# Minibinder mutations against allophanate hydrolase 2 subunit 1

The target is allophanate hydrolase 2 subunit 1.

Target sequence: MQRARCYLLGESAVVLELEPPLSLESQQRIWGLTQRLLESSAVSEVIPGMNNITVVLREPQSLALDGIERLQRWWEESEAMVVESRRIDIPVIYGGSVGPDLAEVAGHCGLSASQVVELHSSVDYIVYFLGFQPGFAYLAGLAPTLSMPRRAEPRLMVPAGSVGIGGSQTGIYPLATPGGWQLIGQTPVRLFNPADNVPTLLAPGDTVRFVPQKEGVC

Starting binder sequence: SRERLERAFRVIKEWYQRAAEALERVIKKVREGDFDVEELALELPPFLDKELIKDLLEKKDVKALEKFRQVFEDRVEELEKEYEEKLKEQ

This is the structural model for those sequences.
Amino acid sequence: MQRARCYLLGESAVVLELEPPLSLESQQRIWGLTQRLLESSAVSEVIPGMNNITVVLREPQSLALDGIERLQRWWEESEAMVVESRRIDIPVIYGGSVGPDLAEVAGHCGLSASQVVELHSSVDYIVYFLGFQPGFAYLAGLAPTLSMPRRAEPRLMVPAGSVGIGGSQTGIYPLATPGGWQLIGQTPVRLFNPADNVPTLLAPGDTVRFVPQKEGVC
Amino acid sequence: SRERLERAFRVIKEWYQRAAEALERVIKKVREGDFDVEELALELPPFLDKELIKDLLEKKDVKALEKFRQVFEDRVEELEKEYEEKLKEQ
């Protein structure tokens, strides 16, 4: 049985945090708990994360200690929410000017650049949640051999569509931004378009596969 | 359509504007000198890279925070130019 702790965050939020490791089973329980909490009138906001969930209360002073005990009980009673997985292929141009850290990643991992690309692109990743930027999906499934420290000096500008590795995670930057992940490639796919009925391409539960592409494929 | 184009640019521009405003508030608190890194990082909007900002807060690196704020403000100006250019193509 995976341990969880609940604690207060500031004056208005309660956090449930699971002990490592990450698993699809625990994430499915977080998805189930998230859905249940969104139906509660005591809850203002629910923010799921990697092995954690943050719950913002509408009336924090009346629910602080009750909120901890209630969240802990709800977690213990929670059931996994199984979501039908869509399969989404993301074309990626690896290396070169759009993947400037690929050689460093390869060197750190004891692999060739082509071996890094093969290992990164041969995995079905699961979207655990969206956060950070609109359309930024936190993915589970990165091979442990590809884990990378964040850059010692972050880039002031990571281009939109950049594919990176940071710690044990991989993902795609939807919008240009400062960032500290190691950049191994770039996709032309738009992950966020506010003109669409569903403005984010990826959703929790989706399966993502990166597909290496030659330049000019659009 | 013009309406879809305007909405797309406006939403993304507002994201960058809110990011710059959040960094301005963080910079103010760092300059005041009395802050808890964990509490300040957790109070930030989720659209900021919290691990990056926590590292800068621990170092009290106001110059780096200002550079990142400026990047977001520069993106706002670039998006306004892109929007005007797209209107001319219609």
């Amino acid at each position: 049985m995976q341990r969880a702790r609940c604690y207060l965050l500031g004056e208005s939020a309660v956090v449930l945090e699971l002990e490592p490791p990450l698993s699809l089973e625990s994430q499915q329980r977080i998805w189930g708990l998230t859905q249940r909490l969104l139906e509660s009138s005591a809850v203002s906001e629910v923010i799921p994360g990697m092995n954690n969930i943050t719950v913002v209360l509408r009336e924090p002073q009346s629910l602080a200690l009750d909120g901890i005990e209630r969240l802990q009980r709800w977690w213990e009673e929670s059931e996994a929410m199984v979501v039908e997985s869509r399969r989404i292929d993301i074309p990626v141009i690896y290396g070169g000017s759009v993947g400037p850290d690929l050689a460093e990643v390869a060197g750190h991992c004891g692999l060739s650049a082509s071996q890094v690309v093969e290992l990164h692109s041969s995995v079905d990743y699961i979207v655990y949640f969206l956060g950070f930027q609109p359309g930024f999906a936190y993915l589970a499934g990165l091979a442990p051999t590809l884990s990378m420290p964040r850059r010692a000096e972050p880039r002031l500008m990571v281009p939109a569509g950049s594919v990176g590795i940071g710690g044990s995670q991989t993902g795609i930057y939807p919008l240009a931004t400062p960032g500290g992940w190691q950049l191994i490639g770039q996709t032309p796919v738009r992950l966020f378009n506010p003109a669409d009925n569903v403005p984010t391409l990826l959703a929790p539960g989706d399966t993502v596969r990166f597909v290496p592409q030659k330049e000019g494929v659009c | 359509s013009r309406e879809r184009l305007e909405r797309a640019f406006r939403v993304i521009k507002e994201w960058y504007q809110r990011a710059a405003e959040a960094l301005e508030r963080v910079i103010k608190k760092v300059r005041e000198g009395d802050f808890d890194v964990e509490e300040l990082a957790l109070e930030l909007p989720p659209f900021l890279d919290k691990e990056l900002i926590k590292d800068l807060l621990e170092k009290k690196d106001v110059k780096a925070l200002e550079k990142f704020r400026q990047v977001f403000e520069d993106r706002v100006e670039e998006l306004e130019k892109e929007y005007e250019e797209k209107l001319k193509e219609q």

All structures and outcomes described here are predictions from a structural model, plausible but not verified by experiment.

## Round 1: A19G/F47I

The binder mutations A19G, in helix 1, and F47I, in the loop between helices 2 and 3, come out ahead of the starting design in the prediction. F47 only grazes target F132, whereas I47 forms a backbone-to-backbone hydrogen bond with it, and binder P46 now rests against F132 too. Since the bond uses main-chain atoms, the smaller side chain may help by letting the loop settle against the target.

Position 19 has no lasting target contact as either alanine or glycine. The loop is therefore the likelier source of the gain, though neither mutation is tested alone. Both are kept, and this design becomes the parent for further mutations.

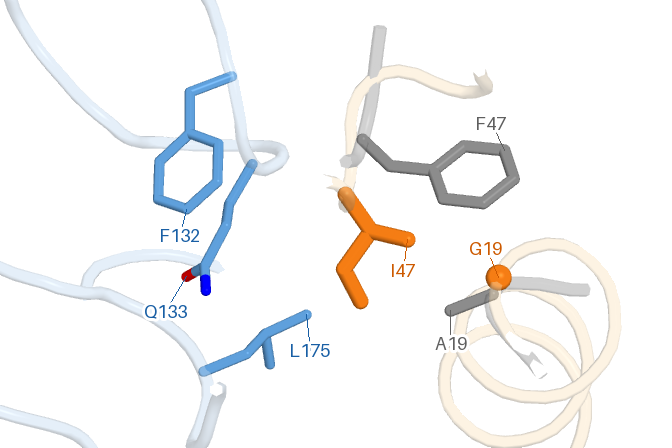
F47I and A19G with target F132, Q133 and L175; in close-ups, old side chains are gray, new ones orange and target residues blue. Dashes in these pictures mark polar contacts in a single prediction; a bond that most other predictions lack is treated as absent in the text.

## Round 2: D49E/F68Y

With D49E in the loop and F68Y in helix 4, the binder falls behind the parent in the prediction. D49 forms a salt bridge with target R150. The longer E49 keeps that bridge, leans on target F132 and hydrogen-bonds to the backbone of target G180.

Binder F68 lies against target L156 and P178, but Y68 retains only L156. The added hydroxyl may suit this nonpolar patch poorly, which makes F68Y the more plausible cause. Neither mutation is kept.

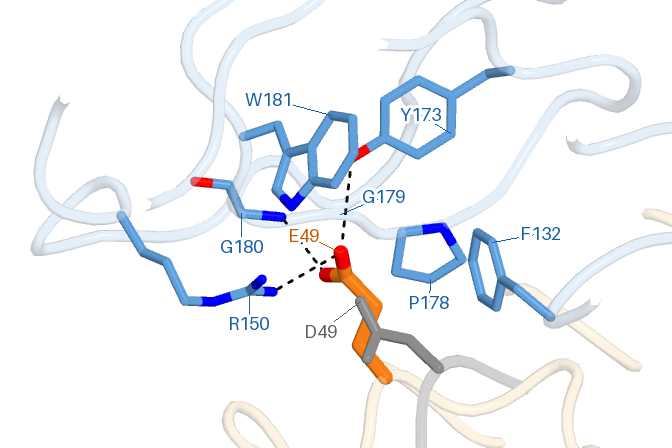
D49E with nearby target residues, including F132, R150 and G180.

## Round 3: E39K/D49K

The charge reversals E39K, in helix 2, and D49K come out behind in the prediction. Binder E39 touches target G10 and sits near the like-charged E11; lysine removes that repulsion but finds no stable contact of its own. K49 reaches target F132, yet it replaces the salt bridge to R150 with a positive charge beside that arginine, a likely penalty.

Farther away, binder R7 loses its hydrogen bond to the backbone of target A195, and binder R75 leaves target M157. The parent stays.

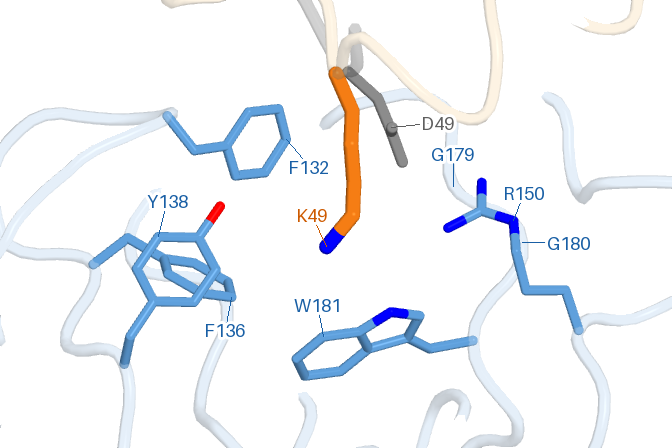
D49K among target residues including F132, Y138 and R150.

## Round 4: D49N/F68I

D49N/F68I lands far behind the parent in the prediction and is dropped. The binder can no longer be placed reliably on the target, so only the old contacts offer clues. Asparagine lacks the charge that D49 offers target R150, and isoleucine may be too short to span target L156 and P178 as the F68 ring does. Either loss, or both, could be responsible.

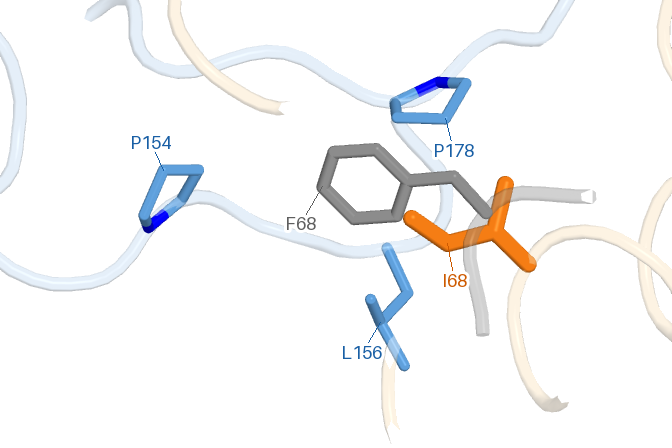
F68I with target P154, L156 and P178.

## Round 5: P46G/D49S

The prediction puts the loop mutations P46G/D49S level with the parent. G46 trades proline's packing against target F132 for a main-chain hydrogen bond with the same residue. S49 also touches F132 and gives up the salt bridge to target R150, which pairs with binder E51 instead.

D49 is thus replaceable in this setting, possibly because another acidic residue takes over its role. With no net gain, the parent is retained.

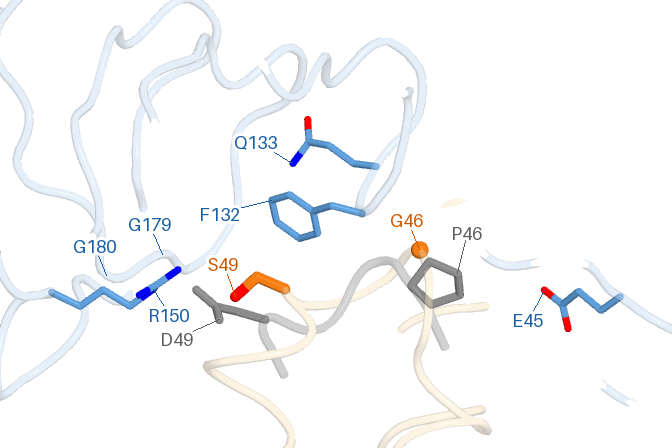
P46G and D49S with target residues including F132, Q133 and R150.

## Round 6: R4P/R75V

Combining R4P in helix 1 with R75V in helix 4 leaves the design far behind in the prediction. In the parent, R4 forms a salt bridge with target D196 and R75 lies against target M157. The variant has no dependable bound arrangement to inspect. Both replacements remove a long, charged side chain, and proline may also disturb the start of the helix, but these effects cannot be separated. The pair is discarded.

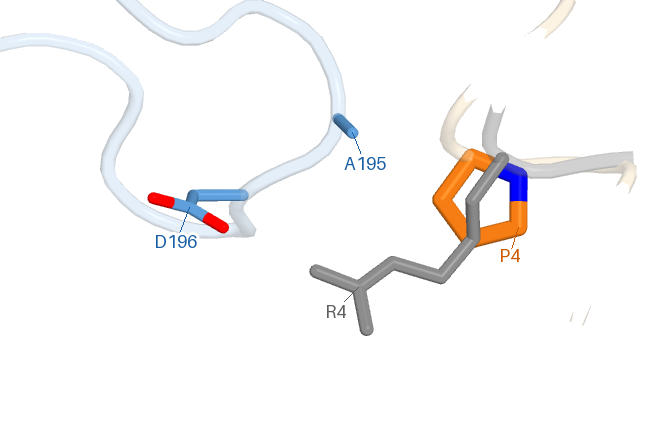
R4P, overlaid on the parent's pose, with target A195 and D196.

## Round 7: W15P/F72H

W15P in helix 1 and F72H in helix 4 together come out far behind in the prediction, and the parent stands. Binder W15 ordinarily covers target P134, while F72 meets target P178; after mutation, the binder's position is uncertain. A mid-helix proline removes a backbone hydrogen-bond donor as well as the large ring, and histidine is a more polar partner for P178. Either could undermine the interface.

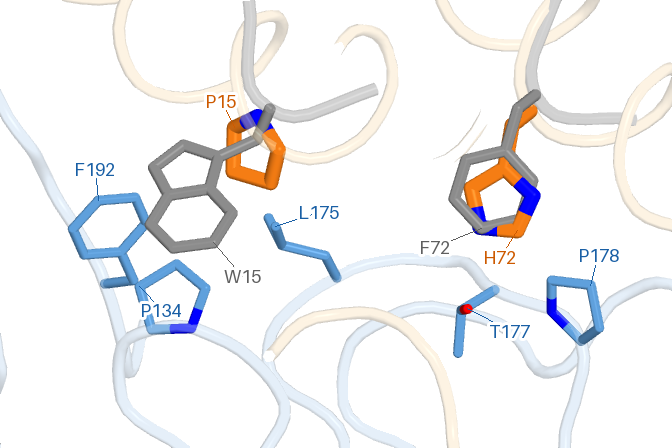
W15P and F72H, overlaid on the parent's pose, with target residues including P134, L175 and P178.

## Round 8: I12M/E39P

I12M in helix 1, paired with E39P in helix 2, makes no clear difference in the prediction. M12 occupies the same hydrophobic patch as I12, formed by target L175, F192 and P194, suggesting some freedom in side-chain shape. P39 removes the negative charge near target E11 but only brushes G10.

Elsewhere, binder I47 gains contact with target T177, while binder R7 loses its bond to the target's A195 backbone and binder V11 parts from target F192. These shifts may cancel out. Neither mutation is carried forward.

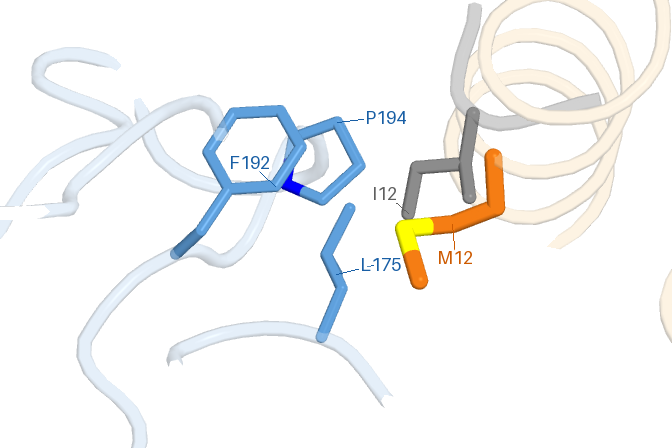
I12M with target L175, F192 and P194.

## Round 9: L52F/F72I

A binder carrying L52F in helix 3 and F72I finishes far behind the parent in the prediction. The original L52 sits against target P154 and F72 against target P178, but the variant yields no trustworthy complex. Both replacements are still hydrophobic, so shape probably matters here: phenylalanine may crowd P154, or isoleucine may lack the flat face that suits P178. The parent is unchanged.

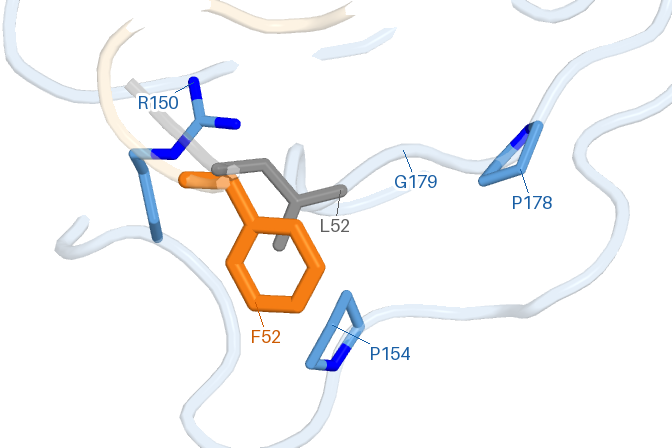
L52F, overlaid on the parent's pose, with target R150, P154, P178 and G179.

## Round 10: A8E

The single mutation A8E, in helix 1, comes out ahead in the prediction. Alanine only skims target N193, P194 and A195. Glutamate is long enough to lie against P194 and form a salt bridge with target R190, and binder R4 gains packing against A195.

The gain belongs to this mutation, most likely because an underused position now supplies a partner for a target charge. A8E joins A19G/F47I in the new parent.

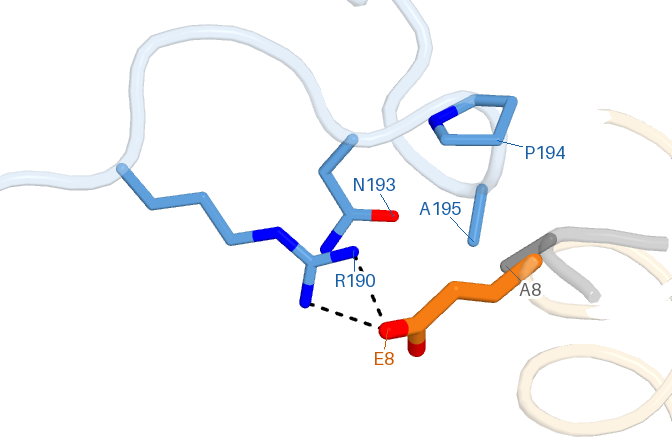
A8E with target R190, N193, P194 and A195.

## Round 11: W15Y/E43Q

W15Y, together with E43Q in helix 2, moves the design ahead of the parent in the prediction. In that parent, W15 contacts target Q133, P134, L175 and T177. The smaller Y15 keeps P134 and picks up F192 in place of the others. Position 43 makes no persistent target contact before or after.

The surrounding interface shifts as well. Binder R7, I47 and D49 gain packing against target A195, T177 and F132, respectively, while binder P46 leaves F132 and binder L48 leaves target P178. A smaller aromatic ring may let the helix and loop seat better, although a contribution from E43Q cannot be excluded. Both mutations enter the parent.

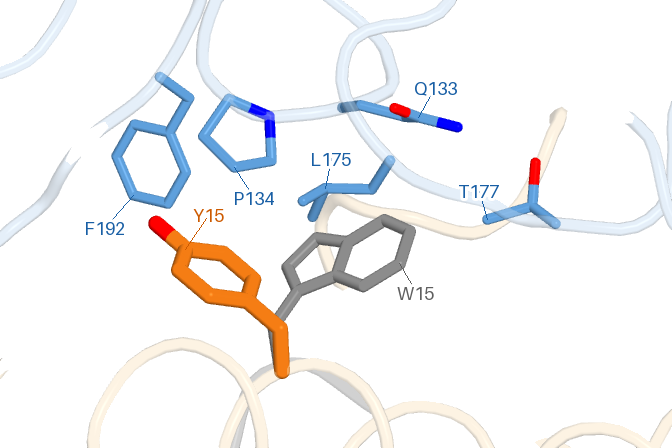
W15Y with target Q133, P134, L175, T177 and F192.

## Round 12: R7I/K67T

R7I in helix 1 and K67T in helix 4 come out about even with the parent in the prediction. R7 hydrogen-bonds to the backbone of target P194 and lies along P194 and A195; I7 keeps only the A195 contact. Meanwhile, T67 settles against target L156, which K67 hardly reaches. Either the changes offset each other or neither matters much, and they are not adopted.

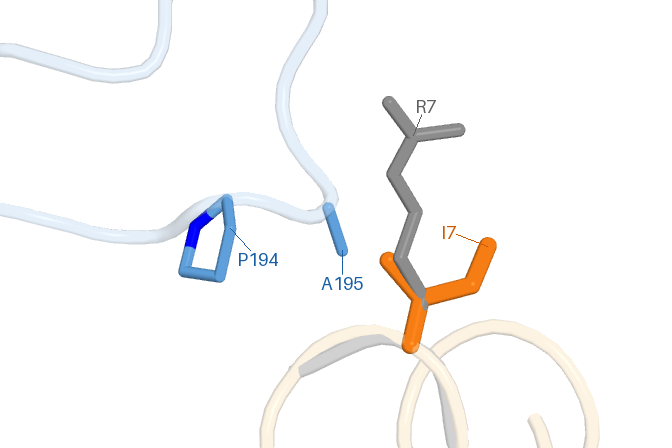
R7I with target P194 and A195.

## Round 13: D49E

On its own, D49E is neither ahead nor behind in the prediction. Both acids touch target F132 and form the salt bridge with R150, so the site appears to accept either length. Binder R7 loses its packing against target A195 at no evident cost.

This strengthens the suspicion that F68Y causes the setback in round 2, though the parent has changed since then. D49 stays.

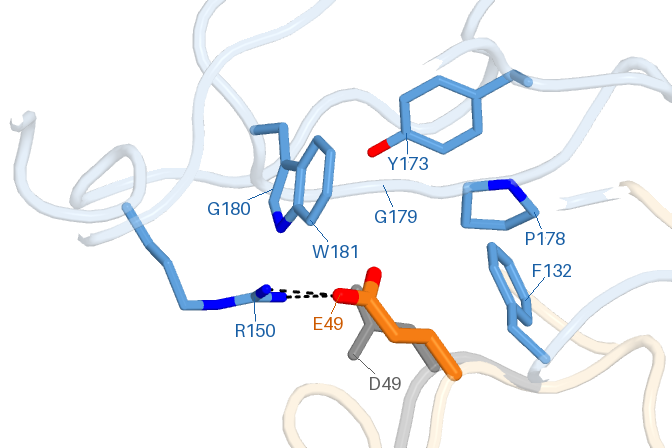
D49E with target residues including F132, R150 and P178.

## Round 14: Y16E/F72L

The prediction places Y16E, in helix 1, with F72L far behind the parent. Y16 normally rests on target A176 and hydrogen-bonds to its backbone, while F72 covers nearby target P178. No reliable placement emerges for the variant. Removing both aromatic rings probably weakens the predicted hold on this target loop, but the share of each is unknown. Both mutations are set aside.

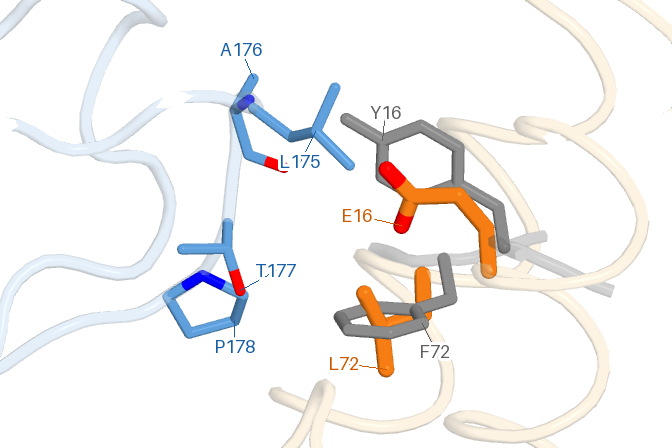
Y16E and F72L with target L175, A176, T177 and P178.

## Round 15: Y16W

Y16W alone comes out far behind in the prediction and is not kept. The modelled complex is too uncertain to show new contacts, but the loss traces to position 16, where simply remaining aromatic is not enough. Tryptophan is bulkier and lacks the hydroxyl, so the fit against target A176 probably depends on tyrosine's size, its hydrogen bond, or both.

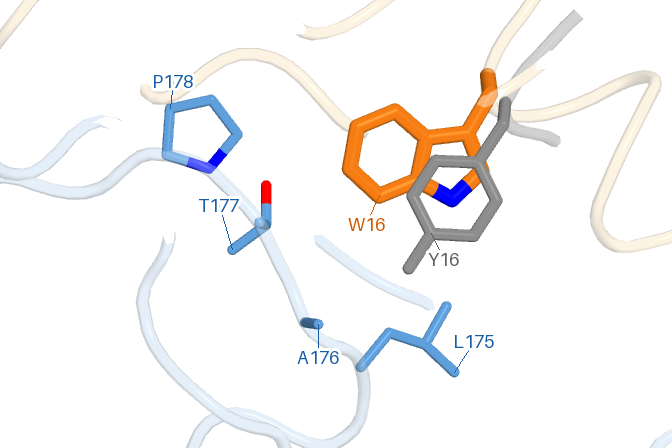
Y16W with target L175, A176, T177 and P178.

## Round 16: E84K

E84K, in helix 4, roughly ties with the parent in the prediction. Neither side chain has a sustained contact with the target, which fits the lack of effect from reversing the charge. The parent keeps E84.

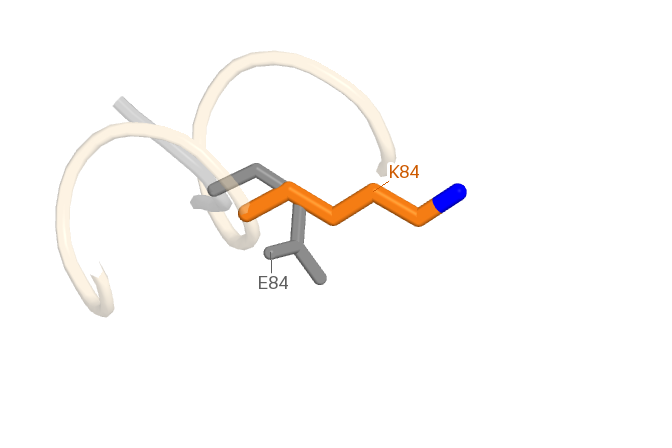
E84K, with no target residue near enough to be drawn.

## The resulting design: A8E/W15Y/A19G/E43Q/F47I

The best design is the parent established in round 11. It comes out far ahead of the starting binder in the prediction, with a confidently modelled interface.

Final binder sequence: SRERLEREFRVIKEYYQRGAEALERVIKKVREGDFDVEELALQLPPILDKELIKDLLEKKDVKALEKFRQVFEDRVEELEKEYEEKLKEQ

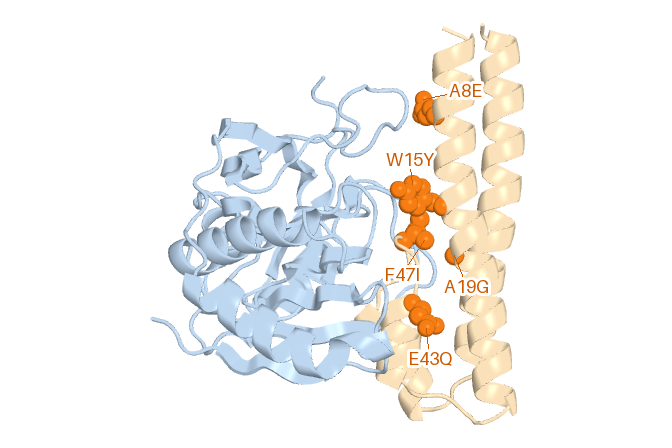
The whole final complex, with the target pale blue, the binder pale orange and the side chains that differ from the start as orange spheres.

## What this target wants from a binder

The predictions favor closely fitted nonpolar and aromatic side chains against the target's proline-containing loops. On binder helix 1, the clearest preference is for tyrosine at 16, bonded to the backbone of target A176. Position 12 suits isoleucine or methionine against target L175, F192 and P194. Position 15 suits an aromatic ring on target P134, with tyrosine favored when accompanied by E43Q.

Binder L52, F68 and F72 gather around target P178, with L52 also reaching P154 and F68 reaching L156. The predictions favor keeping them, since every variant that alters one falls behind, although each also carries a second mutation. In the binder loop, I47, introduced alongside A19G, provides a main-chain bond to target F132 and packing against L175 and T177.

Among charged contacts, the predictions favor glutamate at binder position 8 for target R190, and an acid near target R150, supplied by D49, E49 or apparently E51. Binder R4, paired with target D196, is also worth preserving. Binder positions 7, 67 and 84 appear more tolerant. The changes to avoid are tryptophan at 16 and, on the evidence of paired mutations, a positive charge at 49, proline in helix 1, and altered shape or polarity at 52, 68 and 72.